# Side-chain edits in a minibinder designed against SAS0884

The target was SAS0884, a putative phosphoesterase from Staphylococcus aureus. Its site combined strands bearing serine, tyrosine and lysine side chains with loops that presented several nonpolar surfaces.

Target sequence: MILGLALIPSKSFQEAVDSYRKRYDKQYSRIKPHVTIKAPFEIEDGDLDSVIEQVRARINGIPAVEVHATKASSFKPTNNVIYFKVAKTDDLEELFNRFNGEDFYGEAEHVFVPHFTIAQGLSSQEFEDIFGQVALAGVDHKEIIDELTLLRFDDDEDKWKVIETFKLA

Starting binder sequence: LARYQELGVSEEEARAYAERIQELRNGDPEQAEYIFEWLVREAEKFNTREEYIAFLEQLIREGQ

Predicted starting complex, target first:
Amino acid sequence: MILGLALIPSKSFQEAVDSYRKRYDKQYSRIKPHVTIKAPFEIEDGDLDSVIEQVRARINGIPAVEVHATKASSFKPTNNVIYFKVAKTDDLEELFNRFNGEDFYGEAEHVFVPHFTIAQGLSSQEFEDIFGQVALAGVDHKEIIDELTLLRFDDDEDKWKVIETFKLA
Amino acid sequence: LARYQELGVSEEEARAYAERIQELRNGDPEQAEYIFEWLVREAEKFNTREEYIAFLEQLIREGQ
């Protein structure tokens, strides 16, 4: 099975982000607005309970995290993704590091850039048409997220499904 | 040696390109490291220094 770990924002912020994602994110219907903590990783189906216990142990002592979306940005030139940048606090970085060492289904492929994806799957022309408007509208949103969410990809529904949540201190 | 270094681009040079690319796109300093990692991986697509440098210079031109 394919799993991932993410922070899920408040319903009100999900709605705000989804006002963009509906129009501009090719993956809109597959996953809610989120900050990725652990990119998709594969496990044997029989290992799920062990993974849940490992996640529970690894979050021990990590407080609820501040998520502060501070501006619209992009990953250009690496790709045509538009995102809301999240301020990288010490607690958020510690949470990321707990799941991205060699001992938990591999190291991260990329340096940690916490974000909410707004638009993806864009051609270069689509990017040029959209980015200026999103950047001008901007964002300034701050909340405390007190749960880490474990997601499983459901092949039949073509969607990520919440299967467990873990309380942060 | 990593592929980009085999193509004759030092780490210092590659980081300078990444920083310039980030600045031209009004990104923040954390993006420079992300871009550097990407430039390092993109070197796998090129056979010669001249091809790789042309790619790096094109990224600068496109950001201006």

The 64-residue helical binder initially met target Pro77 with Ile21, Arg25, Ile35, Trp38 and Leu59. Its third helix also reached target His110, Val111 and Val113, while binder Asp28 and Gln31 faced the strands. All structures and binding outcomes were computed, not measured. Each variant was made from and compared with the current lead, initially the starting design.

## 1. E33V

When E33V was introduced, predicted binding stayed about the same. Binder Glu33, in helix 3, had rested against target Val111. The valine could not be placed reliably, but the result suggested that the negative charge was dispensable. The edit was not kept.

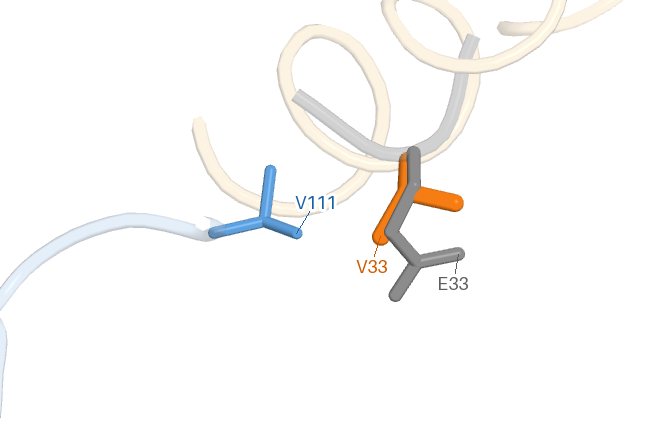
E33V beside target Val111, with the old side chain in gray, the new one in orange and the target residue in blue. In every panel, a dashed line is a polar contact in that particular model; the discussion ignores those that don't recur across predictions.

## 2. E30R

Given E30R, the model expected diminished binding, and the edit was discarded. Binder Glu30, in helix 3, had grazed target Lys85. The arginine's position was uncertain, but reversing the charge near a lysine may have turned attraction into repulsion.

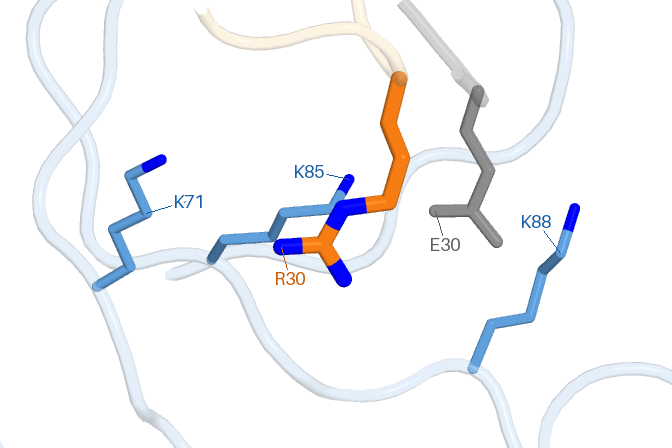
E30R with target Lys71, Lys85 and Lys88.

## 3. E30Q

According to the model, E30Q likely diminished binding. Glutamine preserved the size of binder Glu30 without its charge, and no dependable geometry emerged. Together with E30R, this suggested that even a light contact with target Lys85 benefited from an acid. Glu30 stayed.

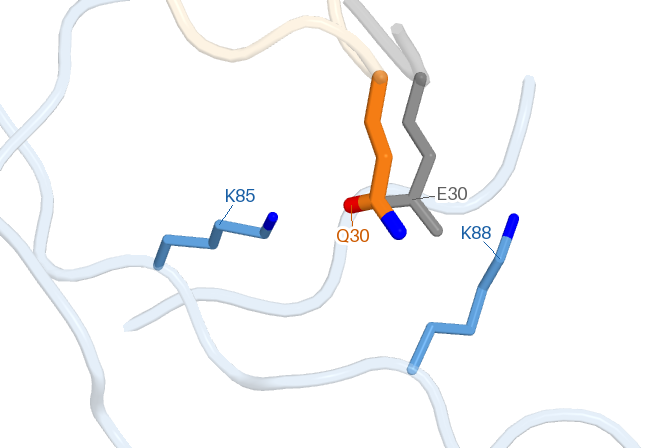
E30Q with target Lys85 and Lys88.

## 4. W38D

Introducing W38D brought a decline in predicted binding. Binder Trp38, in helix 3, had lain against target Pro77 and Thr78. The aspartate's contacts were unresolved, but a small, charged group was probably a poor substitute for a broad ring on this loop. Trp38 was retained.

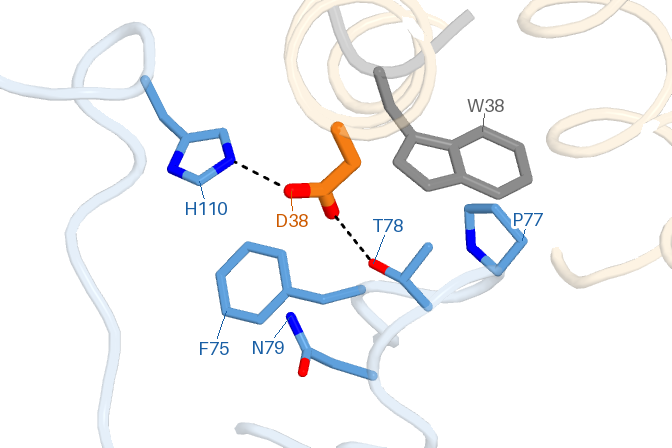
W38D with target Phe75, Pro77, Thr78, Asn79 and His110.

## 5. Q31S

When Q31S was introduced, modelled binding changed little, and the edit was not adopted. Binder Gln31, in helix 3, had hydrogen-bonded to target Ser73, Tyr83 and the Ser74 backbone. The shorter serine only brushed Ser74, while binder Asp28 gained contact with target Lys71. The hydrogen bonds apparently added little, or their loss was offset.

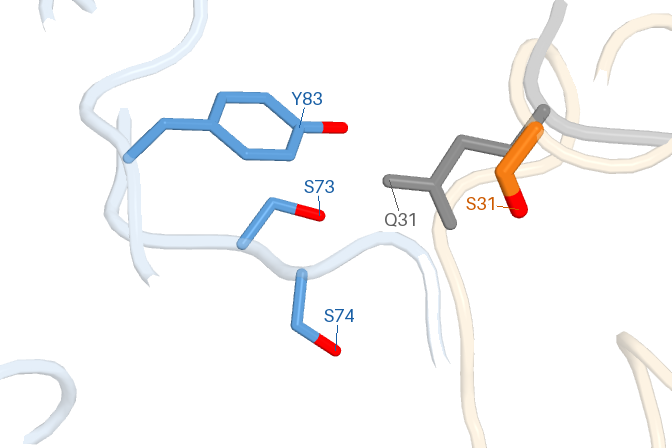
Q31S with target Ser73, Ser74 and Tyr83.

## 6. E33L

Given E33L, the model expected essentially unaltered binding. Whether leucine preserved the contact of binder Glu33 with target Val111 was unclear. As with valine, a nonpolar side chain offered no evident advantage, and the starting design remained the current lead.

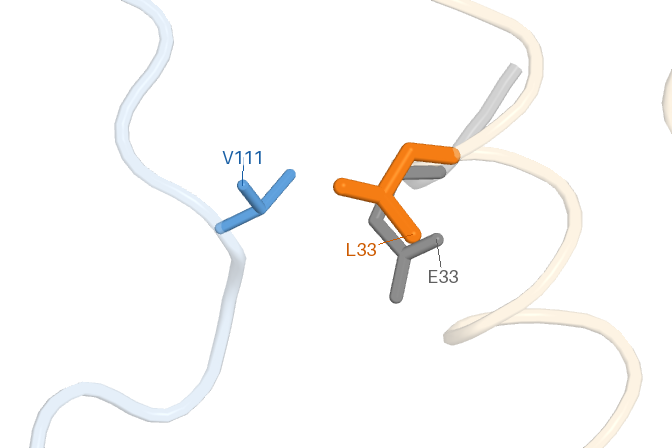
E33L with target Val111.

## 7. R25Y

According to the model, R25Y likely enhanced binding, and this variant became the current lead. Like the arginine, binder Tyr25 in helix 2 lay against target Lys76 and Pro77. Binder Asn26 gained a hydrogen bond to the Lys76 backbone, while binder Gln31 lost its bond to target Ser73 and binder Ile35 its packing against Pro77. A rigid aromatic face may have suited the proline ring, and removing a positive charge beside the lysine may also have helped.

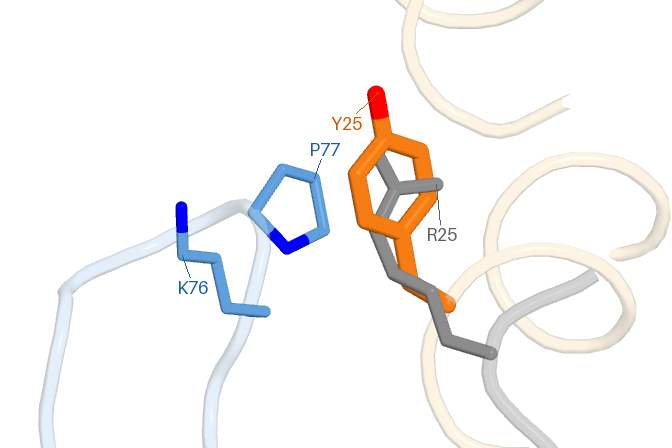
R25Y with target Lys76 and Pro77.

## 8. D28W and W38I

Introducing D28W with W38I brought a large decline in predicted binding, and both were dropped. Binder Asp28, in a loop, had formed a salt bridge with target Lys85, and binder Trp38 had covered target Pro77 and Thr78. Neither replacement could be located with confidence. Removing the acid and removing the ring were both plausible causes, but their effects could not be separated.

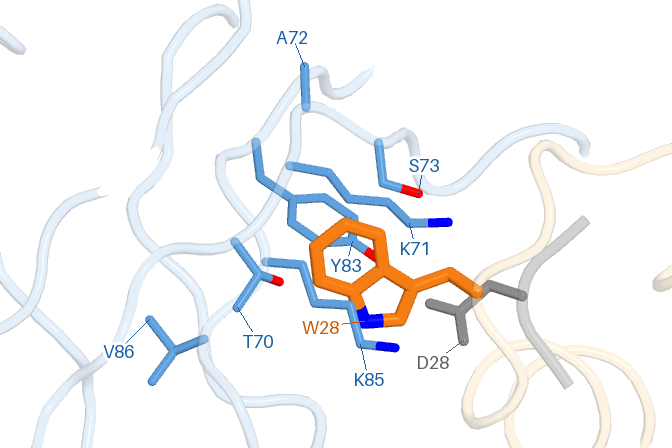
D28W, with the variant laid onto the earlier design's pose, near target Lys71, Ser73, Tyr83 and Lys85.

## 9. L1M and E37Q

When L1M and E37Q were introduced, predicted binding improved, and both passed into the current lead. Binder residue 1 made no persistent target contact as leucine or methionine. In helix 3, binder Glu37 had packed against target Val111 and hydrogen-bonded to its backbone, whereas Gln37 only skimmed target Glu109, His110 and Val111. These contacts did not explain the gain. Reduced repulsion from Glu109 was possible, but neither edit was tested alone.

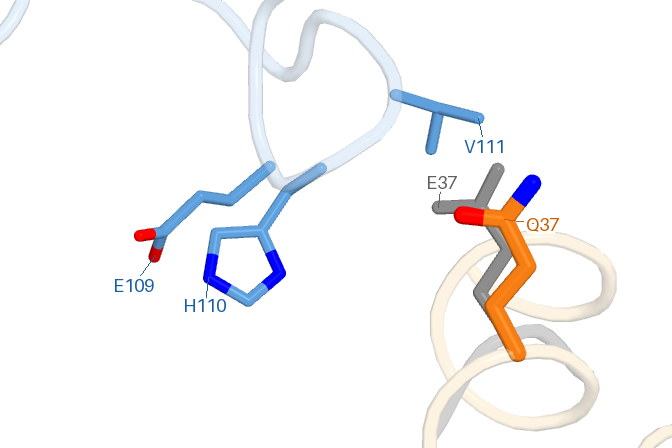
E37Q with target Glu109, His110 and Val111.

## 10. Y25M

Given Y25M, the model expected greatly diminished binding, so binder Tyr25 stayed. Methionine still met target Lys76 and Pro77, and the backbone of binder Gly27 gained a hydrogen bond to target Lys71. The contacts alone did not account for the loss, although a flexible chain may have fitted the loop less well than a flat ring.

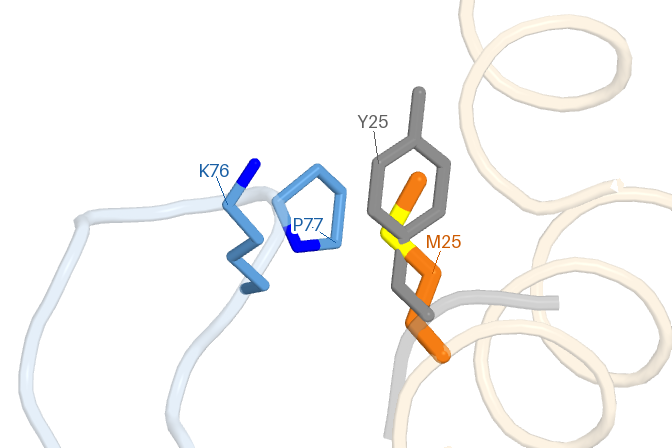
Y25M with target Lys76 and Pro77.

## 11. R41V

According to the model, R41V likely diminished binding. Binder Arg41, in helix 3, had hydrogen-bonded to target His110, whereas valine made no lasting contact. The position probably called for a long side chain with a polar tip, and the arginine was kept.

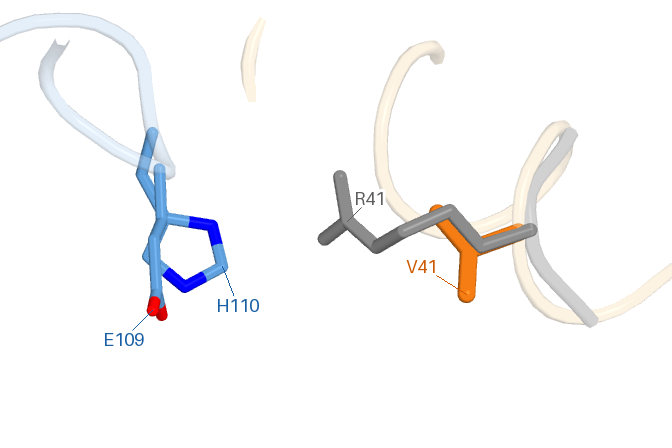
R41V with target Glu109 and His110.

## 12. D28Y and R41E

Introducing D28Y with R41E produced a steep decline in predicted binding, and neither was retained. The edits removed the binder's salt-bridge partner for target Lys85 and its hydrogen-bond partner for target His110. The new arrangement was uncertain, though the glutamate might also have been repelled by target Glu109. Either edit could have dominated.

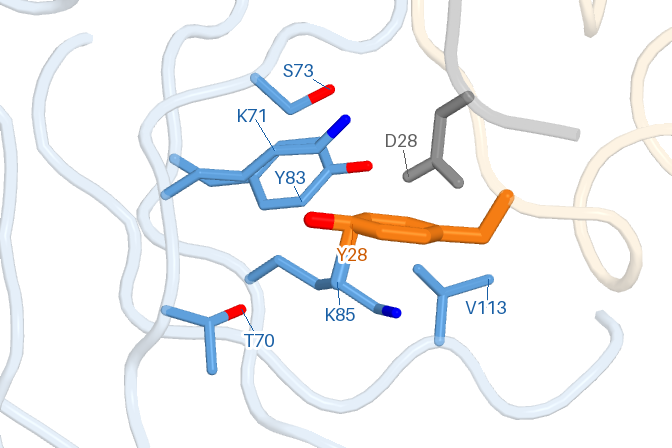
D28Y with target Lys71, Ser73, Tyr83 and Lys85.

## 13. Y25M and R41Q

When Y25M and R41Q were introduced, modelled binding weakened sharply, and the current lead stood. Binder Tyr25 had contacted target Lys76 and Pro77, and binder Arg41 had bonded to target His110; their replacements had no reliable placement. Because Y25M alone had already been very costly, the variant revealed little about R41Q except that it provided no rescue.

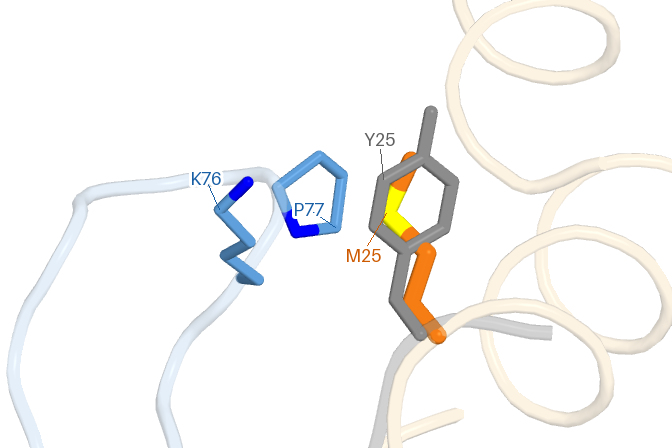
Y25M beside target Lys76 and Pro77.

## 14. I35R

Given I35R, the model expected much weaker binding, and the edit was rejected. Binder Ile35, in helix 3, had made only marginal contact with target Thr78. Arginine hydrogen-bonded to the target Lys76 backbone, but binder Asn26 lost its own bond there, and binder Tyr34 lost its packing against target Val111. The long, charged side chain may have disturbed its neighbors and been costly to bury.

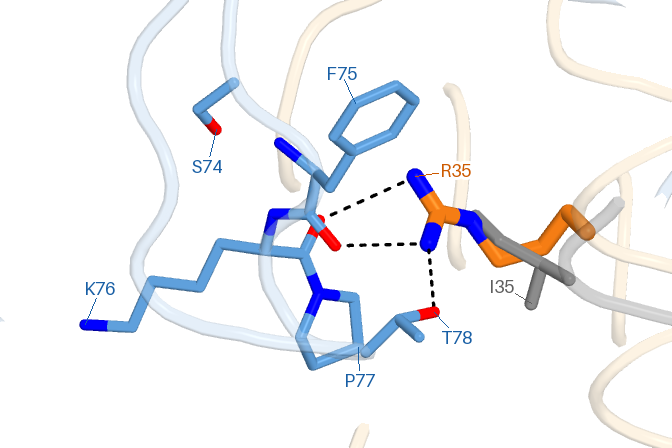
I35R with target Ser74, Phe75, Lys76, Pro77 and Thr78.

## 15. Q31V and Y34S

According to the model, Q31V with Y34S likely diminished binding, and the pair was set aside. Binder Val31 lacked the glutamine's hydrogen bonds and only grazed target Tyr83. Binder Tyr34, in helix 3, had nestled among target Phe75, Thr78, His110, Val111 and Val113, whereas serine scarcely reached the valines. Binder Asn26 gained a hydrogen bond to the target Ser74 backbone. The earlier tolerance of Q31S pointed toward the lost tyrosine as the cause, but no variant isolated it.

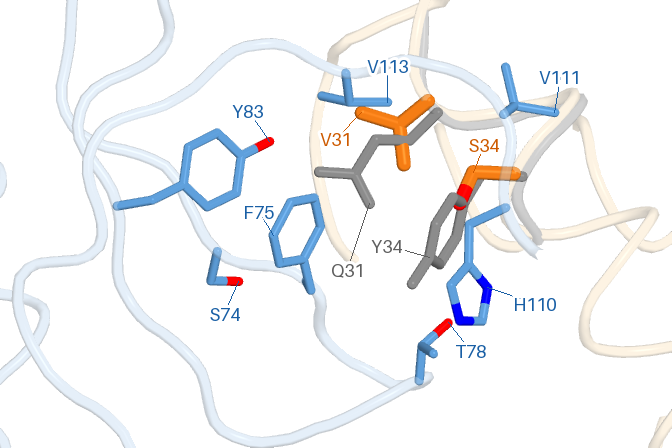
Y34S and Q31V with target Ser74, Phe75, Thr78, Tyr83, His110, Val111 and Val113.

## 16. M1P

Introducing M1P brought a decline in predicted binding, so Met1 was kept. Neither residue, at the binder's amino terminus, contacted the target consistently, and the interface offered no explanation.

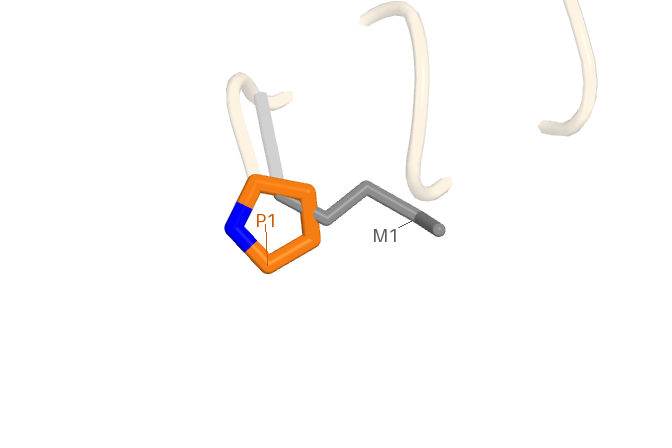
M1P, with no target residue near enough to be drawn.

## 17. Q31L

When Q31L was introduced, predicted binding improved, and the variant became the current lead. Binder residue 31 exchanged hydrogen bonds to target Tyr83 and the Ser74 backbone for packing against target Phe75 and Val113. Leucine apparently reached a nonpolar patch that the shorter serine and valine had missed. Binder Asn26 also gained a hydrogen bond to the Ser74 backbone, although that bond had not rescued the Q31V and Y34S pair.

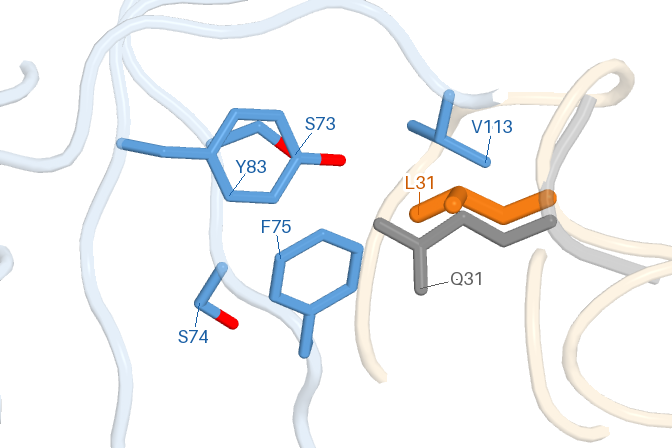
Q31L with target Ser73, Ser74, Phe75, Tyr83 and Val113.

## 18. Y25A

Given Y25A, the model expected severely diminished binding, and the edit was discarded. Binder Ala25 still touched target Lys76 but no longer packed against Pro77. Alongside the arginine and methionine results, this supported a preference for an aromatic ring over the proline.

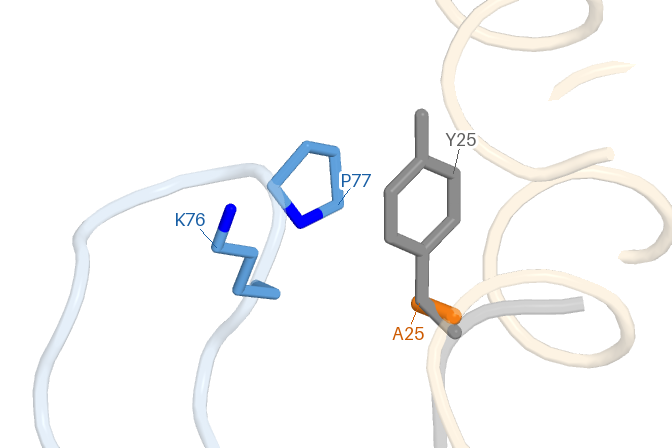
Y25A with target Lys76 and Pro77.

## The final design and the target's preferences

The best design carried L1M, R25Y, Q31L and E37Q. It had a confidently modelled interface and was predicted to bind far better than the starting design.

Final binder sequence: MARYQELGVSEEEARAYAERIQELYNGDPELAEYIFQWLVREAEKFNTREEYIAFLEQLIREGQ

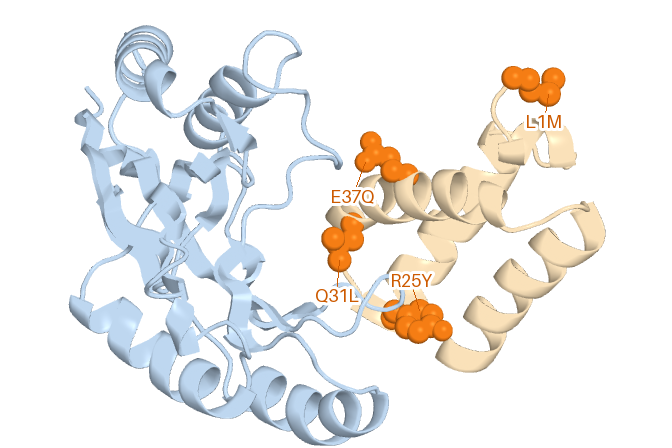
The final complex, with the target in pale blue, the binder in pale orange and side chains differing from the start as orange spheres.

The predictions favored aromatic cover for the target loop around Pro77. Binder Tyr25 had the clearest support, outperforming arginine, methionine and alanine. Binder Trp38 also covered the proline, alongside the unedited Ile21 and Leu59. At target Phe75 and Val113, the predictions favored nonpolar side chains with enough reach, supplied by binder Leu31 and Tyr34, although the tyrosine was never edited alone.

Around this packing, the favored design kept complementary polar groups. Binder Asp28 and Glu30 formed salt bridges with target Lys85, and binder Arg41 hydrogen-bonded to target His110. Binder Asn26 bonded to the target backbone at Ser74 and Lys76, and in the final model binder Gln37 did so at Val111. Binder position 33 tolerated valine or leucine without benefit.

Overall, the predictions favored a binder with rings at 25, 38 and probably 34, leucine at 31, acids facing target Lys85 and a long hydrogen-bond donor at 41. They disfavored shrinking those rings, neutralizing or reversing the charge at 30, and placing valine at 41, arginine at 35 or proline at the amino terminus.